Antibody mutations against a putative pterin-4-alpha-carbinolamine dehydratase

The target was a putative pterin-4-alpha-carbinolamine dehydratase. Its site comprised the C-terminus and neighbouring helix, strand and loop surfaces.

Target sequence: MKLSEENCRPIEKGERPLSGSEVQELSREVPGWAQRNAAIEREFSFKDFSEAMEFVNTVAGLAASEDHHPDISIMYNKVGLRLETHKIGGLSRNDFILAAKIDEMKAH

Starting antibody Fv: VH: QVQLVQSGAEVKKPGASVKVSCKASGYTSTSQWMHWVRQAPGQGLEWMGRILPATGFTKYAPRLQDRVTMTRDTSTSTVYMELSSLRSEDTAVYYCARLNSSAPTSYWGQGTTVTVSS VL: DVVMTQSPLSLPVTLGQPASISCKSSQSVLDDDGNDLLHWFQQRPGQSPRRLIYKASNRSSGVPDRFSGSGSGTDFTLKISRVEAEDVGVYYCMQSLWSYDTFGQGTRLEIK

Modelled complex:
Amino acid sequence: MKLSEENCRPIEKGERPLSGSEVQELSREVPGWAQRNAAIEREFSFKDFSEAMEFVNTVAGLAASEDHHPDISIMYNKVGLRLETHKIGGLSRNDFILAAKIDEMKAH
Amino acid sequence: QVQLVQSGAEVKKPGASVKVSCKASGYTSTSQWMHWVRQAPGQGLEWMGRILPATGFTKYAPRLQDRVTMTRDTSTSTVYMELSSLRSEDTAVYYCARLNSSAPTSYWGQGTTVTVSS
Amino acid sequence: DVVMTQSPLSLPVTLGQPASISCKSSQSVLDDDGNDLLHWFQQRPGQSPRRLIYKASNRSSGVPDRFSGSGSGTDFTLKISRVEAEDVGVYYCMQSLWSYDTFGQGTRLEIK
């Protein structure tokens, strides 16, 4: 089953971040996302500001529906997304599920 | 495997509305857009709009924006297209399609004929 | 809106010979990642369309290798290396870079 077909779940008390090997395996499903310390990040570029903001609003809706949210940075026609699971101080499967959904959504 | 199955043919009077359904069977992602495309008799394909099932977000073709509404029901894997204030030039076959341009596969529904006549 | 212009609009072809269809966009469809978001569809008589080519040059699953796409930016070509009887139908290009997806007007391929 593709990551994009899963749903984010509430993080359980005491849950640990994904291991390095788990991160490596999941990263193959989202090759455009780069690991930066305890997070994964990707920058998206658009033709203009209007297209960038449409993407941001769609990401916001998707994040709300999964109850899992990226940090979003907007620099005119570029949108930076950063995913981590603050509750566990690292990456969870949710970060990769949402990253996969965002990649799929960006393609239309 | 994934199939898109649309509702049956419709005959309508000018001024009425029509609502066409498109049900995905097999496994489908809600983070892939579902498109609606229509084709009048003897004419080419016209993109009508798209809906993201996960969020309900839509983008409509400007020519149709005032008359088209797309909705979804994720519990039944179904999307809907409603076209209001029908005119004779809305007579067409209406298709739903998954066109994810990052994947090697795409899917089209069988089409739904809508006939608008006085 | 981005206008997609196909030529020719009608293409009679001798069986076994090559065919070539042009699609030109009024604006570039090349994204920042280097992908041309230009796609080709085939519609056989009485059938739903199917996608042949995505992102200018990638064949969709199940599409024979006699179909190939090329081009970048604003100018694109679909080629059929040797036309077969089953290739009769209408071919459309479509762009998906801009907010509103747009189709070309179609090219009708017939065996003469």

Nothing was measured in a lab; all structures and effects were computed. Numbering is sequential along each chain. Antibody residues are marked heavy or light, and unmarked residues are the target's. Each step mutated the best design so far, called the reference.

Step 1 combined heavy Y27H, H35S and T55L. The old residues touched, respectively, Met1 and Glu5, His108, and Gly61 and Leu62. The predicted verdict was roughly neutral for binding, and the reference stayed. Heavy Leu55 also reached Thr58, while heavy Ser35 lost His108 and heavy His27 only grazed Glu5, so gains and losses may have cancelled.

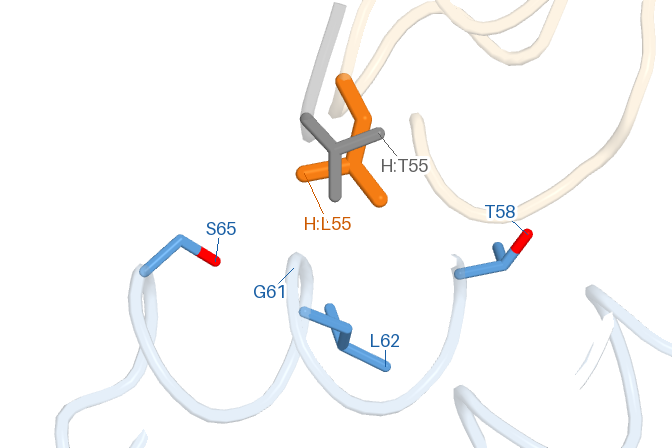
Heavy T55L is shown near Thr58, Gly61 and Leu62, with the old side chain gray, the new orange and target residues blue. In every panel, a dashed line is a polar contact in that particular model; the text counts only contacts that most of the models share.

Step 2 made heavy Q32R and W33F and light S96T. The glutamine had hydrogen-bonded to Glu104, the tryptophan lay against Thr58, Met105 and His108, and the serine touched His108. Predicted binding diminished. No reliable pose emerged, perhaps partly because phenylalanine cannot supply tryptophan's hydrogen bond to the Met105 backbone.

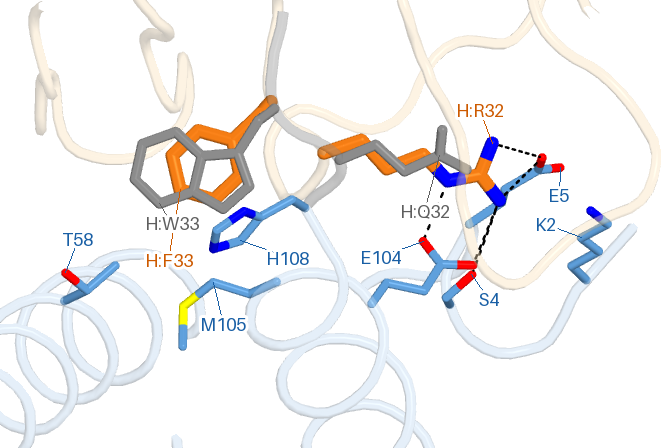
Heavy Q32R and W33F are shown with Thr58, Glu104, Met105 and His108.

Step 3 repeated heavy W33F with heavy A54D and light W98Y. The alanine had grazed Leu62 and Ser65, and light Trp98 touched Lys47. Predicted affinity stood far below the reference's. The pose was uncertain, though the shared mutation again cast suspicion on losing heavy Trp33.

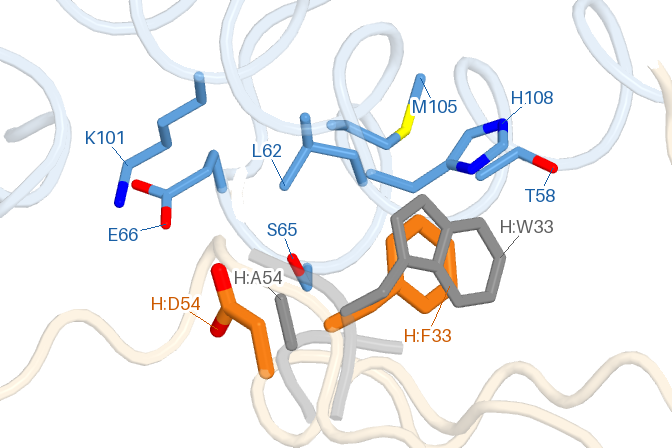
Heavy W33F and A54D are shown with Thr58, Leu62, Ser65 and Met105.

Step 4 made heavy L99G, S101I and T105E. The leucine and serine had skimmed the C-terminus, and the threonine had no lasting contact. Recognition was predicted to continue about unaltered, so the reference stayed. Heavy Ile101 rested against Ala107, possibly offsetting lost light-chain contacts with His108.

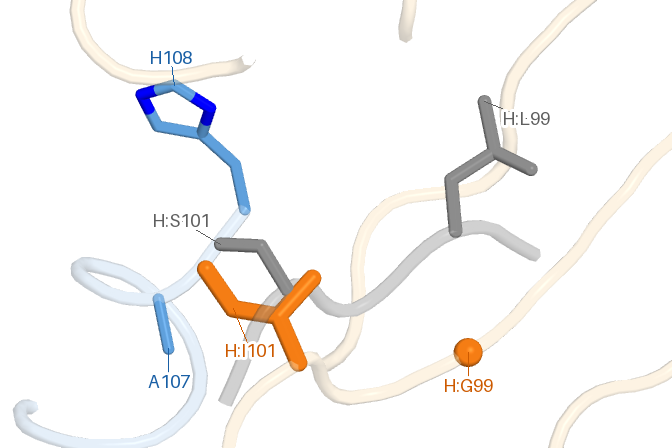
Heavy S101I and L99G are shown with Ala107 and His108.

Step 5 made heavy Q32H, T55M and S101Q, whose old residues met Glu104, Gly61 and Leu62, and (faintly) the C-terminus, respectively. The set was predicted to reduce affinity greatly. No dependable pose remained, but disturbed hydrogen bonding to Glu104 was one plausible cause.

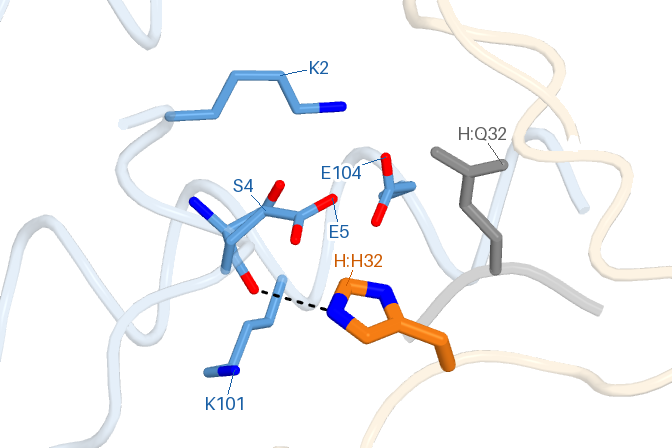
Heavy Q32H is shown with Glu5, Lys101 and Glu104.

Step 6 made heavy S31E, Q32K and R50Q. The serine and glutamine had hydrogen-bonded to Glu104, and the arginine leaned on His108. The predicted verdict was strongly destabilizing for binding. Contacts could not be assigned, though a glutamate beside Glu104 would probably be repelled.

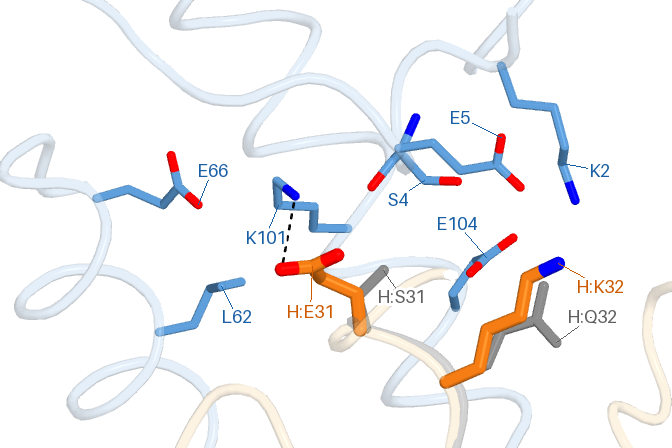
Heavy S31E and Q32K are shown with Lys101 and Glu104.

Step 7 made heavy L52M and A54N and light S96A, at residues touching Met105, grazing Leu62 and Ser65, and touching His108, respectively. Modelled binding diminished. Heavy Met52 kept Met105 and heavy Asn54 hydrogen-bonded to Ser65, but light Ala96 held His108 only through its backbone. The lost packing may have contributed.

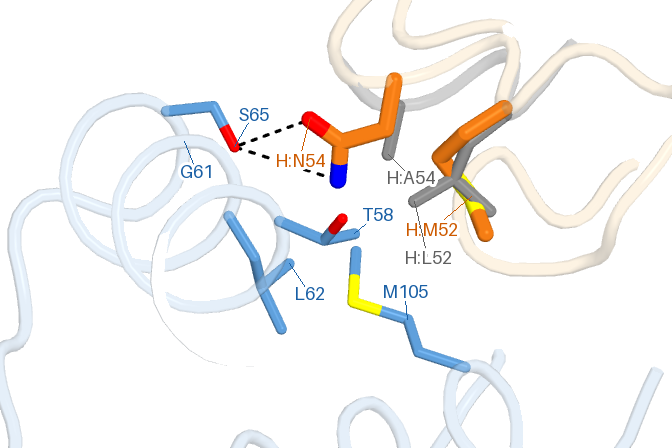
Heavy L52M and A54N are shown with Leu62, Ser65 and Met105.

Step 8 repeated light S96A with heavy T30I and F57Y. The threonine had no stable partner, and the phenylalanine covered Asn57 and Thr58. Computed affinity stood below the reference's. Heavy Ile30 grazed Lys101, heavy Tyr57 kept only Thr58, and light Ala96 retained its His108 packing this time. Losing the Asn57 contact or the serine hydroxyl could have mattered.

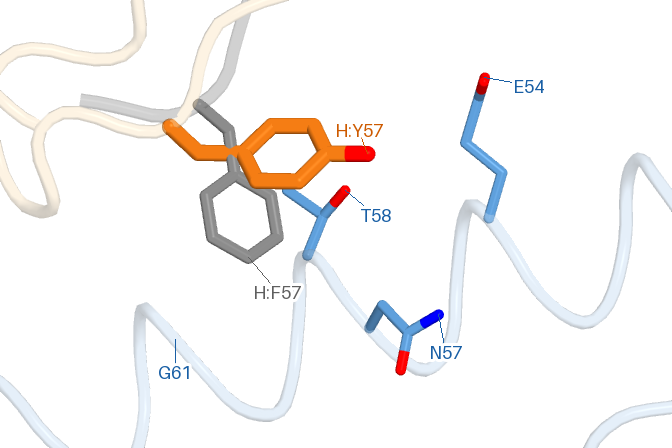
Heavy F57Y is shown with Asn57 and Thr58.

Step 9 made heavy A103D, P104K and S106A, at CDR-H3 residues without lasting target contacts. Recognition was predicted to improve, and this became the reference. Heavy Asp103 formed a salt bridge with Lys2, and heavy Asn100 gained a hydrogen bond to the Glu104 backbone. Charge pairing may have helped, as may reshaping the loop by removing proline.

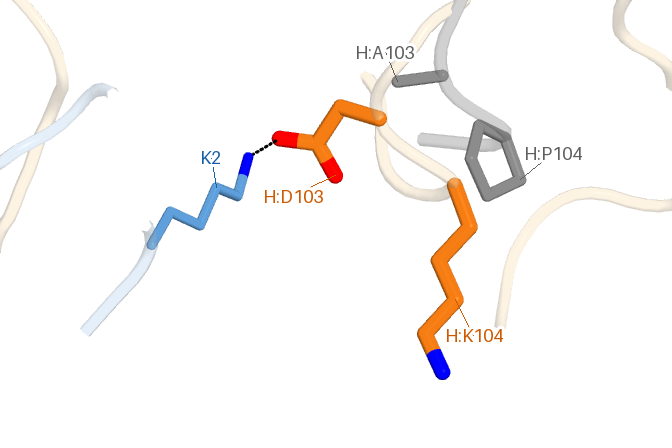
Heavy A103D and P104K are shown with Lys2.

Step 10 made heavy W33R, R50S and N100Q. The tryptophan had covered Thr58, Met105 and His108, the arginine held His108, and the asparagine bonded to the Glu104 and Ala107 backbones. The set was predicted to reduce affinity. Heavy Gln100 kept Glu104, but heavy Arg33 lost Met105 and heavy Ser50 lost His108. Arginine probably replaced the broad aromatic ring poorly.

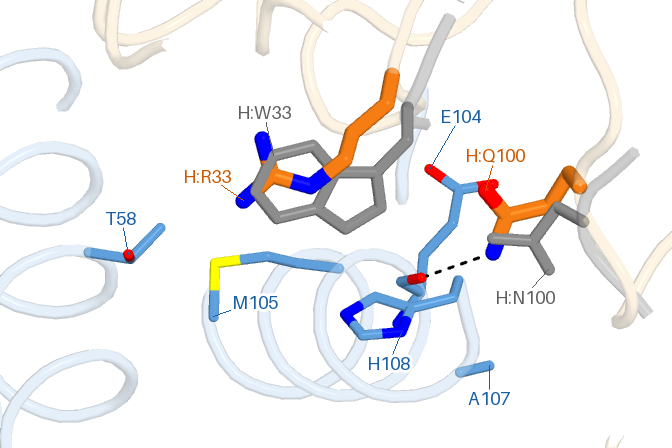
Heavy N100Q and W33R are shown with Thr58, Glu104, Met105 and His108.

Step 11 made heavy N100H and S101N and light L97A. The asparagine had held Glu104 and Ala107, while the serine grazed Ala107 and the leucine His108. Predicted binding was enhanced, giving a new reference. Heavy His100 lay against Glu104, heavy Asn101 hydrogen-bonded to the His108 backbone, and the light backbone gained bonds to Lys47 and Glu51. Asparagine's longer reach, or room freed by alanine, may have helped.

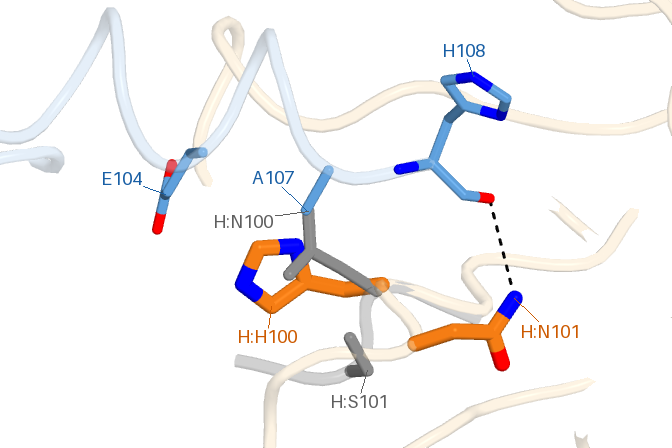
Heavy N100H and S101N are shown with Glu104, Ala107 and His108.

Step 12 made heavy L52K and A54V and light S28G. The leucine had rested on Met105, the alanine skimmed Leu62 and Ser65, and the serine skimmed Lys47. Predicted affinity stood far below the reference's. The pose was unresolved, but burying lysine's charge against a hydrophobic patch was a likely cost.

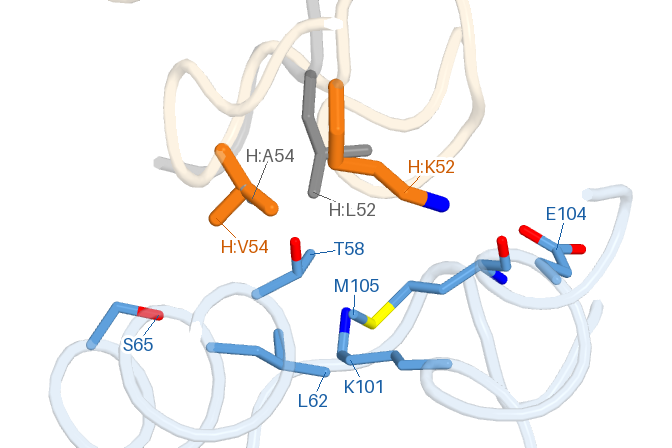
Heavy L52K and A54V are shown with Leu62, Ser65 and Met105.

Step 13 made heavy Y27E and light S96Q and D101N. The tyrosine by then had no lasting contact, while the serine touched His108 and the aspartate hydrogen-bonded to it. Recognition was expected to improve, and this became the reference. Light Gln96 hydrogen-bonded to His108 through both backbone and side chain. That plausibly outweighed light Asn101's looser contact there and heavy Glu27's closeness to the like-charged Glu5.

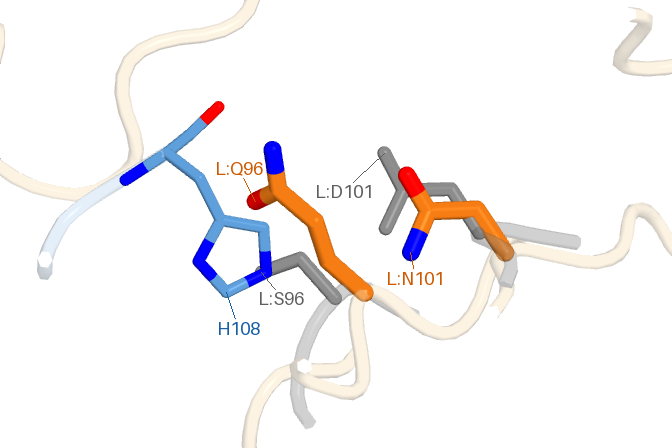
Light S96Q and D101N are shown with His108.

Step 14 made heavy S29G and S102G and light S99N. These serines had, in order, hydrogen-bonded to Glu104, grazed Ala107 and hydrogen-bonded to Glu51. The set was predicted to reduce affinity. The Ala107 and Glu51 contacts persisted, but heavy Gly29 lost Glu104, suggesting a cost from the missing hydroxyl or added flexibility.

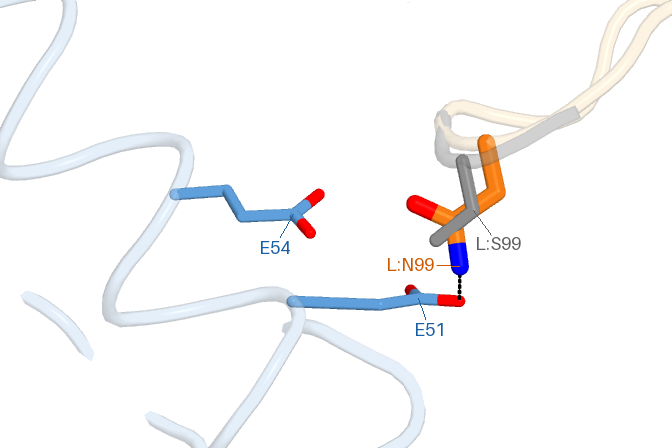
Light S99N is shown with Glu51 and Glu54.

Step 15 made heavy S29D and T55R and light D33Q. The serine had bonded to Glu104, the threonine lay on Gly61 and Leu62, and the aspartate paired with Arg42. The predicted verdict was strongly destabilizing for binding. Without a trustworthy pose, repulsion from Glu104, crowding by arginine and a lost salt bridge all remained possible causes.

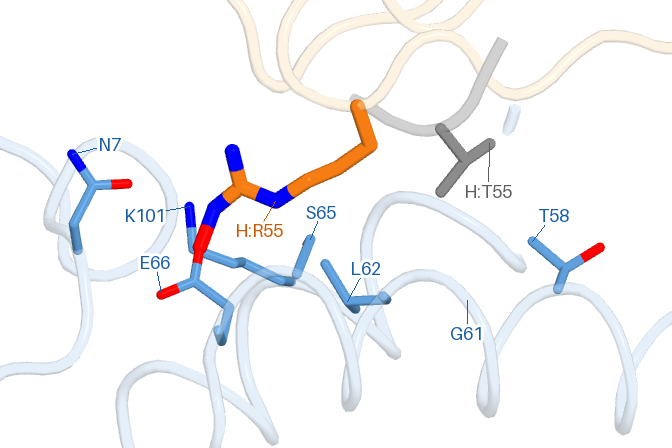
Heavy T55R is shown with Thr58, Gly61 and Leu62.

Step 16 made heavy S102N and light N35D and Q96S. The serine had grazed Ala107, the asparagine had no stable partner, and the glutamine gripped His108. Predicted binding diminished. Heavy Asn102 and light Asp35 made no firm contacts, and light Ser96 only brushed His108, supporting a role for the glutamine without isolating it.

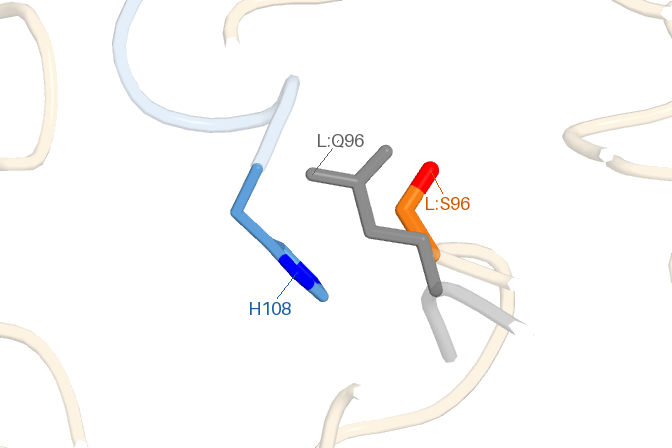
Light Q96S is shown with His108.

The best design came from step 13 and was predicted to bind far better than the start, with a confidently modelled interface. It carried heavy Y27E, N100H, S101N, A103D, P104K and S106A, and light S96Q, L97A and D101N.

Final sequence: VH: QVQLVQSGAEVKKPGASVKVSCKASGETSTSQWMHWVRQAPGQGLEWMGRILPATGFTKYAPRLQDRVTMTRDTSTSTVYMELSSLRSEDTAVYYCARLHNSDKTAYWGQGTTVTVSS VL: DVVMTQSPLSLPVTLGQPASISCKSSQSVLDDDGNDLLHWFQQRPGQSPRRLIYKASNRSSGVPDRFSGSGSGTDFTLKISRVEAEDVGVYYCMQQAWSYNTFGQGTRLEIK

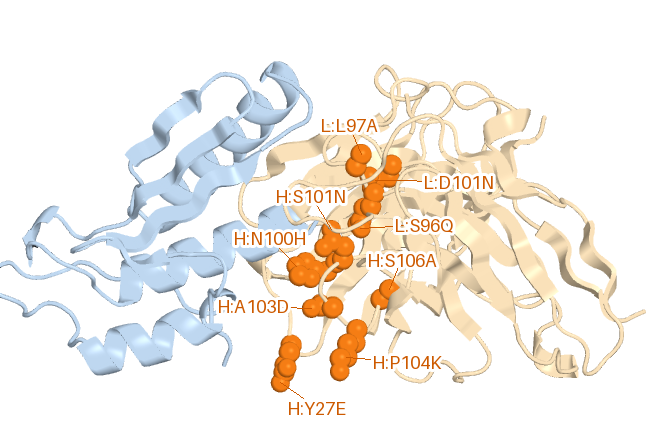
The final complex is shown with the target pale blue, the antibody pale orange and mutated side chains as orange spheres.

Because mutations always came in groups, individual preferences were inferences. The predictions favored polar side chains able to reach the target's C-terminal backbone: heavy His100 at Glu104, heavy Asn101 at Ala107 and light Gln96 at His108. They also favored keeping neutral hydrogen-bond donors around Glu104, namely heavy Ser29, heavy Ser31 and heavy Gln32.

The favored interface surrounded Met105 with hydrophobic bulk from heavy Trp33, heavy Leu52 and light Trp98, which in the final model also reached Phe46 and Phe55. Heavy Thr55 and heavy Phe57 covered the adjacent helix, while salt bridges joined heavy Lys59 to Glu54, light Asp32 to Lys106 and light Asp33 to Arg42. The predictions disfavored combinations that replaced heavy Trp33 or heavy Gln32, put acids at heavy 29 or 31, put positive charges at heavy 52 or 55, or shortened the side chain at light 96.